Designing a minibinder against an IrrE N-terminal-like domain

A phenylalanine on a loop of the target touches the helix and both strands of the starting binder. It marks a site that also includes a hydrophobic sheet face and a strand edge open to backbone pairing. The target is an IrrE N-terminal-like domain-containing protein from Eubacteriales, possibly one domain of it, and the binder has 65 residues.

Target sequence: MASLATIYQDVRRLGVTLIPYSIGFADAATLEMDGRYGIFLDFDQFETVADFTAALAHEVGHCATGATHAVHSPFELVAQHEDRANRWHYEHYLPFSELQELVADGYTEPWQLAEATGWPEKTVRDALEYYTQRRGLRLQCP

Starting binder: STKKVTFPAGQDGDAGVTPADRRLIKRMARIFRKKLRVADGVISESVDVDDIDVDKVEFTIRLNM

Backbone model:
């Protein structure tokens, strides 16, 4: 189970700059300039630690994969970048093996997995959709 | 609503990024450049007034909906 401390270690390892900023309309934004990454975080937008952790983990995924784009980028490229960041987020911080262990232990519903992992239920639902639909993996229920 | 954040690529012509969005990206890029210069040990000069070319900045934005 990934923790906020683990994500901060990845931020340091990747050389990512974290910048508090009142964006207003968005939770976070990631910028790339000359091969360097900065994550802007609007701390007032997050009600829970779980929501903040998921947002940060996702933005770290953009940095780790280089999934950023220019202002004139076509929608298909934007979508590809979101997919790459999401895949990195799930594979790195919510691996299928962890989900399988929890399901085998009786945590069979997304809300139960969210409670067990500390991730928002939406993050868990999206990760399950990724593994089952995109990867074609099957969870073994008891 | 669905209109809180502009999309990076427009569906109709070049209307993917508004002038307001460009100003926001430019403001954030200036902040980031300043932080990078501090981290690199570069003394920020009073003549560092060259503008950010927003077309060279890459980014993503995470909606809070």
């Amino acid at each position: 189970m990934a923790s906020l401390a683990t994500i901060y270690q990845d931020v340091r390892r990747l050389g990512v700059t974290l910048i508090p900023y009142s964006i207003g309309f968005a939770d976070a934004a990631t910028l790339e300039m000359d091969g360097r990454y900065g994550i802007f975080l609007d701390f007032d937008q997050f009600e829970t630690v779980a929501d903040f952790t998921a947002a940060l983990a996702h933005e770290v995924g953009h940095c780790a994969t280089g999934a950023t784009h220019a202002v004139h980028s076509p929608f298909e490229l934007v979508a590809q970048h979101e997919d790459r960041a999401n895949r990195w987020h799930y594979e790195h911080y919510l691996p299928f093996s962890e989900l399988q262990e929890l399901v085998a232990d009786g945590y069979t519903e997304p809300w139960q997995l969210a409670e067990a992992t500390g991730w928002p239920e939406k993050t868990v639902r999206d990760a399950l959709e990724y593994y089952t639909q995109r990867r074609g993996l099957r969870l073994q229920c008891p | 609503s669905t209109k809180k954040v502009t999309f990076p690529a427009g569906q109709d012509g070049d209307a993917g990024v508004t002038p307001a969005d460009r100003r926001l990206i430019k403001r954030m890029a200036r902040i980031f450049r300043k932080k990078l210069r501090v981290a690199d040990g570069v003394i920020s000069e009073s003549v560092d007034v060259d503008d950010i070319d927003v077309d060279k900045v890459e980014f993503t934005i995470r909606l809070n909906m």

Every structure and every effect on binding here is computed, not measured. Each variant carries two substitutions in the binder and is compared with the parent, the best design so far. Substitutions are carried forward only when a variant beats its parent.

1. Problem: Is the variant with Met28→Ile and Glu58→Ser a gain or a loss for binding? Solution: A predicted loss. In the binder's helix, the shorter Ile28 keeps target Tyr21, Leu31 and Phe40 but no longer reaches Ala29. Loop residue Ser58 replaces a like-charge approach to target Glu32 with a hydrogen bond, while binder Asp55 loses its bond to target His72. The lost contacts may outweigh the relief of repulsion.

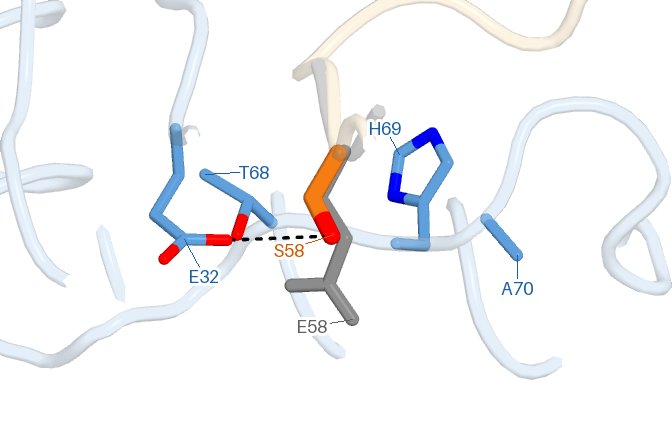
Glu58→Ser, with the old side chain gray, the new one orange, and target Glu32, Thr68, His69 and Ala70 blue. In every panel, a dashed line is a polar contact in that particular model; the text follows the consensus of the predictions, so the two can differ.

2. Problem: Is Asp40→Tyr with Thr60→Gln an upgrade over the parent? Solution: No, it is a large predicted downgrade, with no reliable bound arrangement. In the parent, helix residue Asp40 forms a salt bridge with target Arg36, and second-strand Thr60 hydrogen-bonds to target Glu59 beside His62. Tyrosine removes the charge, and glutamine may be too long for threonine's place.

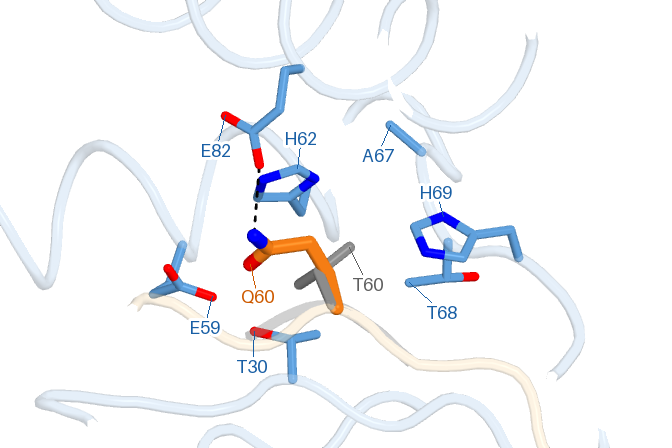
Thr60→Gln among target Thr30, Glu59, His62, Thr68 and His69.

3. Problem: Does binding survive Arg27→Glu and Phe32→Glu intact? Solution: No, it is predicted to weaken greatly, and the binder cannot be placed with confidence. On the parent's helix, Arg27 only grazes target Tyr21, but Phe32 lies across the sheet face, including target Ile19, Leu31, Met33 and Phe40. A carboxylate on that oily surface is the likelier cause.

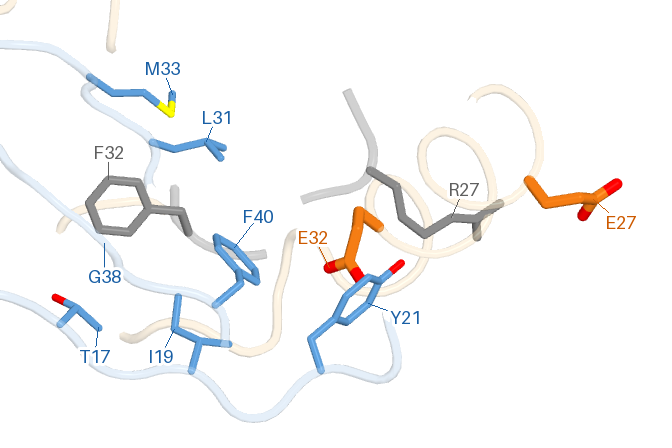
Phe32→Glu and Arg27→Glu, laid onto the parent's pose, with target Ile19, Tyr21, Leu31, Met33 and Phe40.

4. Problem: Does the variant with Ala9→Leu and Ile31→His gain or lose affinity? Solution: It loses predicted affinity. Binder loop position 9 brushes target Phe75 either way. In the helix, His31 keeps target Tyr21 but gives up Phe40, and binder Val5 leaves target Phe25. A polar imidazole may suit this aromatic patch poorly, though its effect is not isolated.

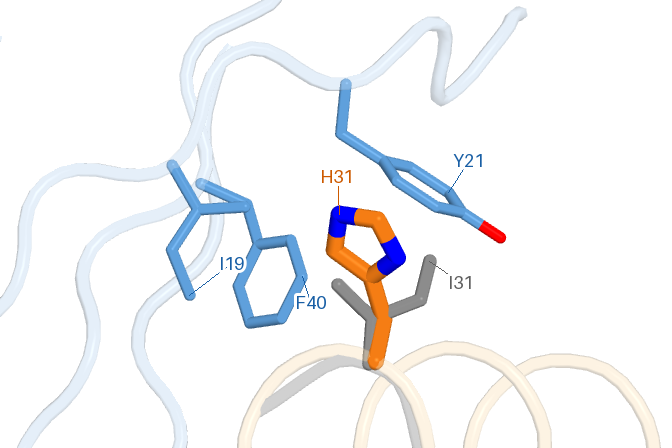
Ile31→His beside target Ile19, Tyr21 and Phe40.

5. Problem: Is Val5→Leu with Glu58→Tyr best labelled gain, loss or neutral for binding? Solution: Neutral, as modelled. First-strand Leu5 loses valine's contact with target Phe25. Tyr58 keeps the backbone bond to target Glu32, sheds the like charge and adds packing on target Ala70, but drops a hydrogen bond to Thr68. These changes may cancel.

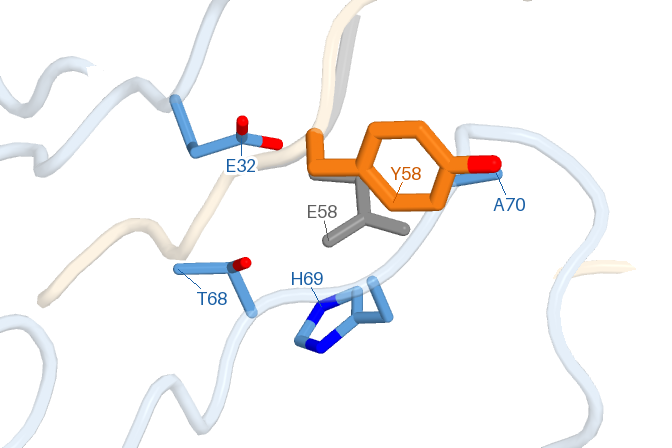
Glu58→Tyr with target Glu32, Thr68, His69 and Ala70.

6. Problem: Would Ala9→Gly and Ile31→Thr compromise the binder's hold? Solution: Unlikely; the predicted hold stays about the same. Gly9 remains at the fringe, near target Phe75. The smaller Thr31 releases target Tyr21 but still rests on Phe40, so its branched side chain may preserve enough of isoleucine's shape.

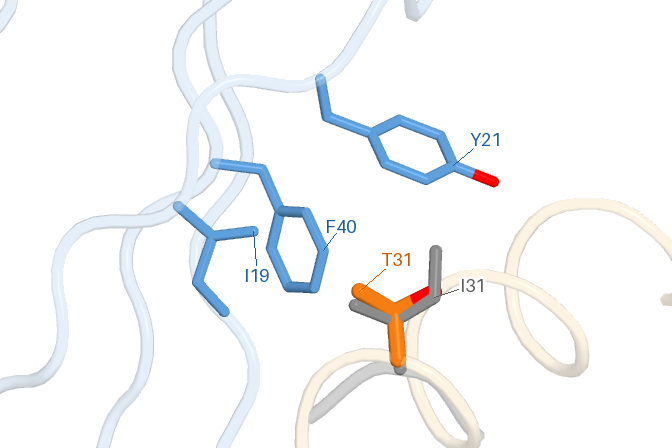
Ile31→Thr beside target Ile19, Tyr21 and Phe40.

7. Problem: Would you call Lys35→Met with Val57→Phe a gain or a loss for binding? Solution: A large computed loss, with no dependable pose. The parent's helix lays Lys35 against target Thr17 and Ile19, and its loop sets Val57 on target Leu31. A phenyl ring may crowd the approach to that strand, or lysine's charge may matter; the pair leaves this open.

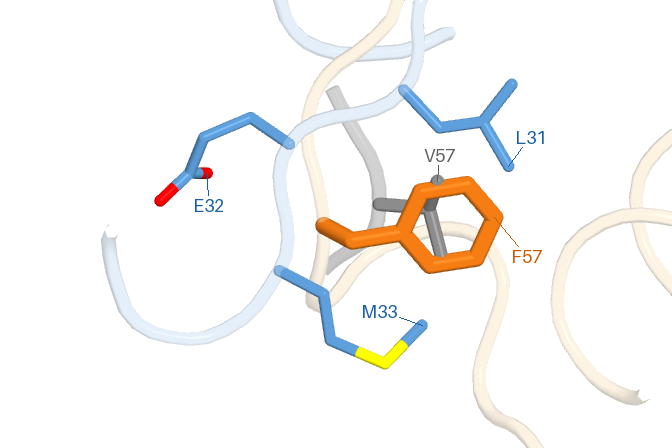
Val57→Phe next to target Leu31, Glu32 and Met33.

8. Problem: Do Val54→Ala and Thr60→Phe upgrade the parent? Solution: No, they are a severe predicted downgrade, leaving the binder's placement uncertain. In the parent, loop residue Val54 hardly meets target Val71, whereas Thr60 pairs its backbone with target Thr30 and nestles against His62, Thr68 and His69. As with glutamine in variant 2, a larger side chain probably fits badly here.

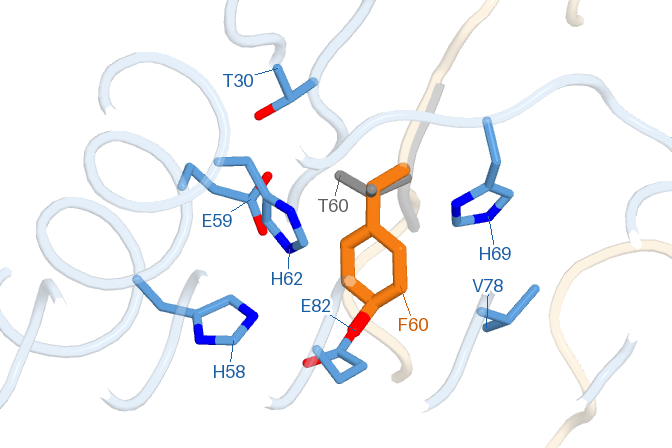
Thr60→Phe among target Thr30, His58, Glu59, His62 and His69.

9. Problem: Does binding come through Gln11→Trp and Leu36→Asp intact? Solution: No, it is expected to weaken. Binder loop position 11 makes no lasting contact in either form. Helix residue Asp36 adds a salt bridge to target Arg36, but binder Phe32 loses target Leu31, and contacts with target Phe25 and His72 also go. The new ion pair apparently does not repay the disturbed packing.

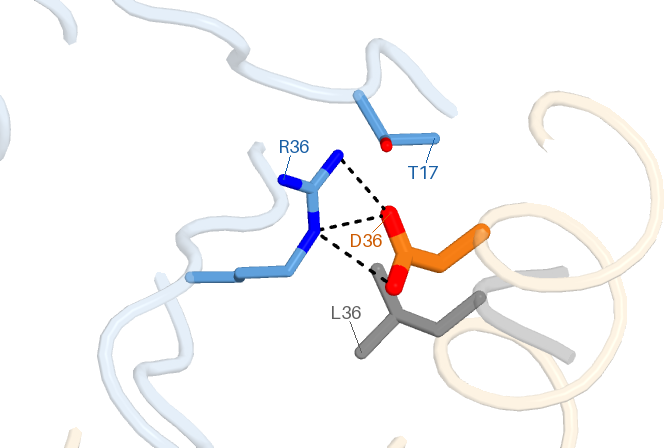
Leu36→Asp with target Thr17 and Arg36.

10. Problem: Does affinity rise or fall with Lys4→Ile and Leu24→Thr? Solution: Predicted affinity rises greatly, and this variant becomes the parent. In the first strand, Lys4 has no steady partner, but Ile4 rests on target helix residue Val78. Binder Thr2 joins it there and hydrogen-bonds to target Glu82. In the binder's helix, Thr24 keeps target Phe25 and releases Tyr21. The pose shifts, and the second strand slides so that binder Arg62 pairs with target Thr30. A new hydrophobic anchor plausibly favors this arrangement, though neither substitution is tested alone.

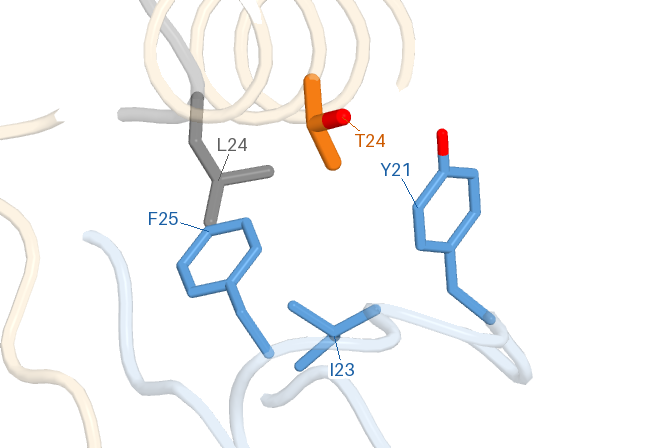
Leu24→Thr near target Tyr21, Ile23 and Phe25.

11. Problem: Do Arg33→Glu and Leu36→Ala count as gain, loss or neutral for binding? Solution: A large predicted loss. The parent's helix presses Arg33 against target Met33 and Leu36 against target Arg36, and both shorter replacements scarcely reach those partners. The binder shifts, taking its Thr2 and Ile4 off target Val78. Long side chains here may help steady the whole pose.

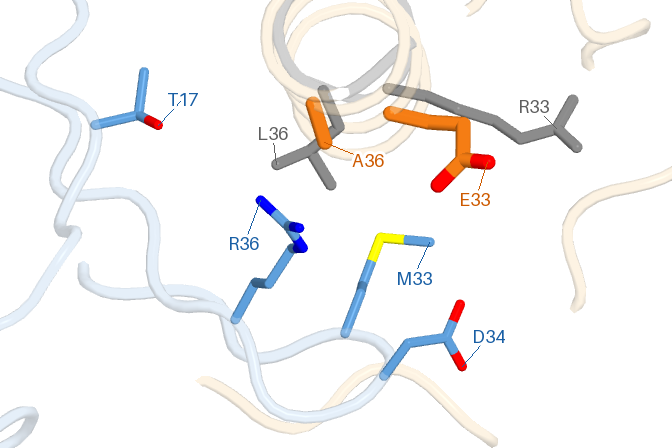
Arg33→Glu and Leu36→Ala with target Thr17, Met33, Asp34 and Arg36.

12. Problem: Are Glu45→Asp and Lys56→Glu likely to loosen the binder's hold? Solution: Unlikely; the modelled hold is essentially unchanged. Neither loop position has a steady target contact before or after, which probably explains why even a charge reversal is tolerated.

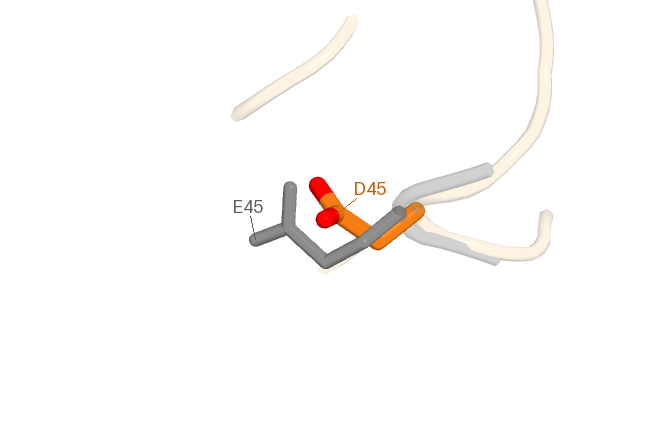
Glu45→Asp, with no target residue close enough to draw.

13. Problem: In your view, is Glu58→Lys with Met65→Val a gain or a loss for binding? Solution: A large predicted loss. The parent's Glu58 only skims target Met33, whereas Lys58 pairs its backbone with target Glu32 and lies against Thr68 and His69, much as position 58 does in the starting design. The binder's last residue moves from target Ala26 to Lys122, and its Thr2 and Ile4 leave the target helix. The new contacts seem to come at the expense of that anchor.

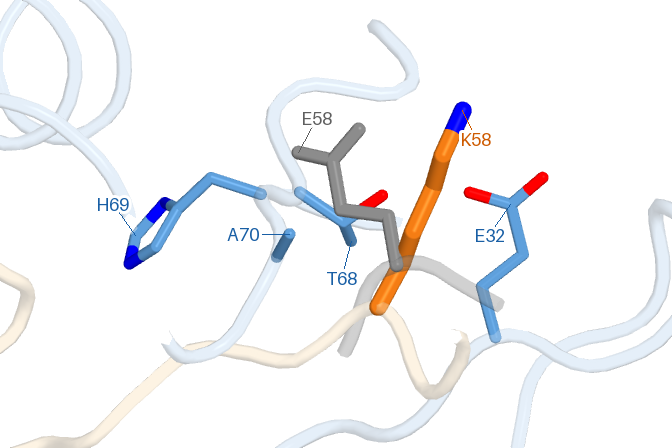
Glu58→Lys, with the parent laid onto the variant's pose, near target Glu32, Thr68, His69 and Ala70.

14. Problem: Is Arg27→Glu with Ile61→Met an upgrade for binding? Solution: No, it is a steep predicted downgrade. Binder position 27 stays marginal to target Tyr21. Second-strand Ile61 sits on target Ala29 and Leu31, but Met61 meets Phe25 instead, and the shifted binder loses target Val78 and Glu82. Branched isoleucine may hold the strand in place better, although the charge reversal could contribute.

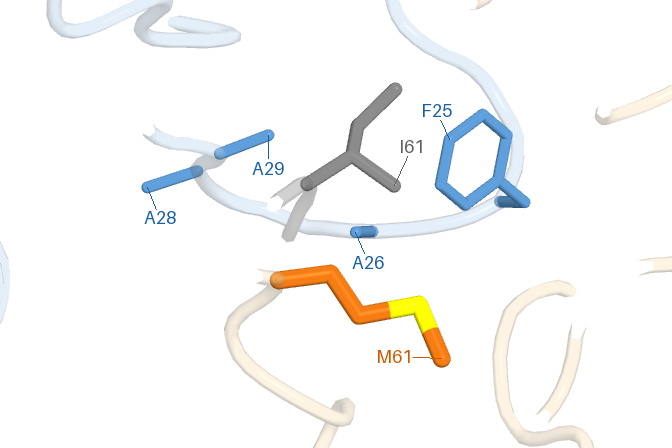
Ile61→Met, with the parent laid onto the variant's pose, near target Phe25, Ala26, Ala28 and Ala29.

15. Problem: Does binding withstand Phe32→Tyr and Glu58→Arg? Solution: No, predicted binding weakens sharply. Binder Tyr32 adds hydrogen bonds to the backbone of target Arg36 and Tyr37 but loses Leu31. Arg58, like lysine before it, engages target Glu32, Thr68 and His69, while the pose moves and binder Thr2 loses target Val78 and Glu82. Either substitution may draw the binder into a less favorable arrangement despite the added hydrogen bonds.

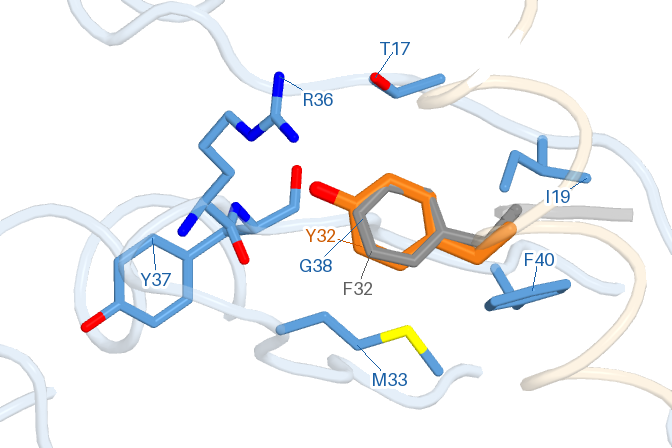
Phe32→Tyr among target Ile19, Met33, Arg36, Tyr37 and Phe40.

16. Problem: Does the variant with Glu58→Asp and Arg62→Ile gain or lose affinity? Solution: It gains predicted affinity and becomes the parent. Asp58 stays peripheral, lightly touching target Glu32, Met33 and Asp34. Ile62 gives up arginine's hydrogen bond to target His62 but keeps the packing there and the backbone bond to target Thr30. Isoleucine's preference for strands may help, but the contacts alone do not explain the gain.

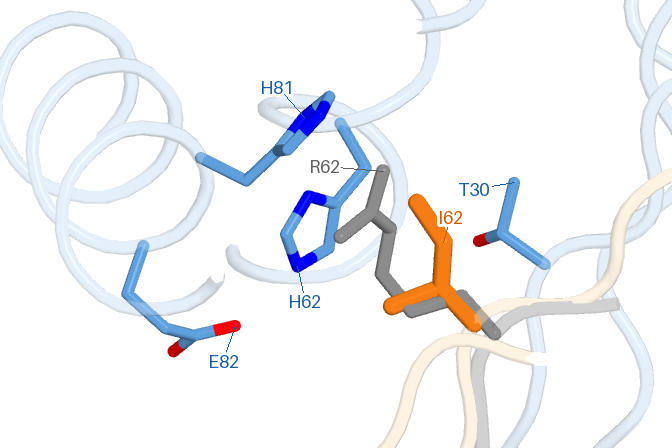
Arg62→Ile with target Thr30, His62, His81 and Glu82.

17. Problem: Which label fits binding after Ile4→Thr and Leu36→Ile: gain, loss or neutral? Solution: Loss, and a large one by prediction. Binder Ile4 rests on target Val78 and His81, whereas the smaller, polar Thr4 only brushes Val78 and Glu82. The pose shifts, and binder Thr2 loses its contacts too. Ile36 still meets target Arg36, which makes position 4 the likelier cause.

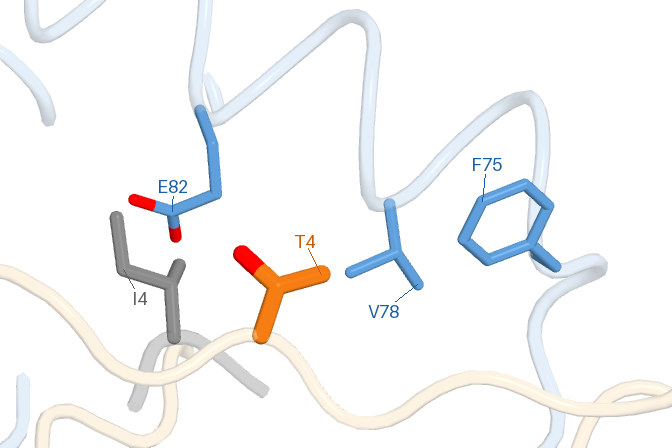
Ile4→Thr, with the parent laid onto the variant's pose, near target Phe75, Val78 and Glu82.

18. Problem: Would Thr24→Ile and Ile31→Trp compromise the hold on the target? Solution: Unlikely; the computed hold is about the same, so the parent stays. Binder Ile24 meets target Phe25 as threonine does, suggesting that the hydroxyl is dispensable. Trp31 keeps target Tyr21 and loses Ile19, with its broad ring perhaps making up the difference.

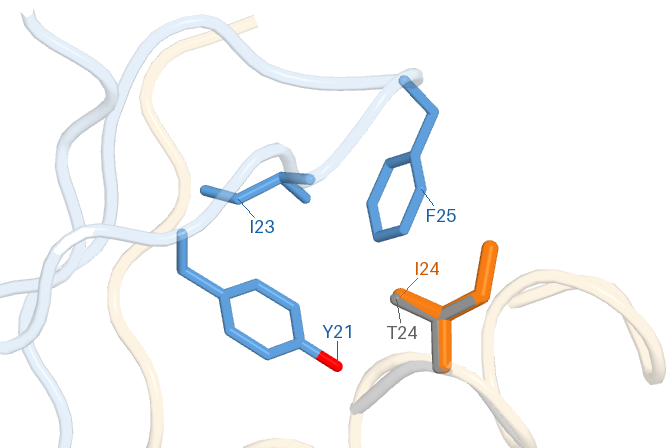
Thr24→Ile near target Tyr21, Ile23 and Phe25.

The best design overall is variant 16, which carries Lys4→Ile, Leu24→Thr, Glu58→Asp and Arg62→Ile. It ranks far above the starting binder, and its interface is predicted with confidence.

Final binder: STKIVTFPAGQDGDAGVTPADRRTIKRMARIFRKKLRVADGVISESVDVDDIDVDKVDFTIILNM

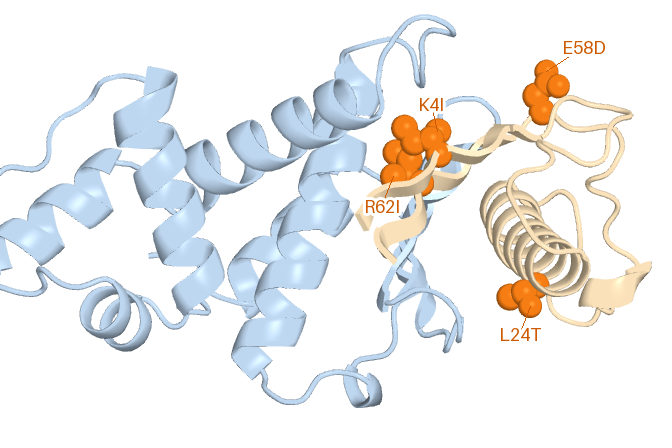
The whole final complex, with the target pale blue, the binder pale orange and the side chains that differ from the start as orange spheres.

The predictions favor a binder that holds the target's helix, strand edge and sheet face together. At the helix, they favor hydrophobic Ile4 against target Val78 and His81, with binder Thr2 hydrogen-bonding to target Glu82. Along the edge, the backbones of binder Thr60, Ile62 and Asn64 pair with target Glu32, Thr30 and Asp27/Ala28 respectively, while hydrophobic binder Phe59 and Ile61 cover target Leu31.

On the sheet face, the favored binder helix centers on aromatic Phe32, supported by the long side chains of Met28, Arg33, Lys35 and Leu36, with Asp40 forming a salt bridge to target Arg36. Threonine or isoleucine at binder position 24 suits target Phe25. Binder position 31 tolerates threonine or tryptophan in the parents tried, and loop positions 45 and 56 accept acidic residues.

Because substitutions come in pairs, the warnings are inferences. The predictions disfavor a charge or hydroxyl at binder position 32, bulk at 57 or 60 in the starting pose, replacements for Leu36, and a long basic residue at 58. Above all, they disfavor changes that add local contacts while pulling the binder's first strand away from target Val78 and Glu82.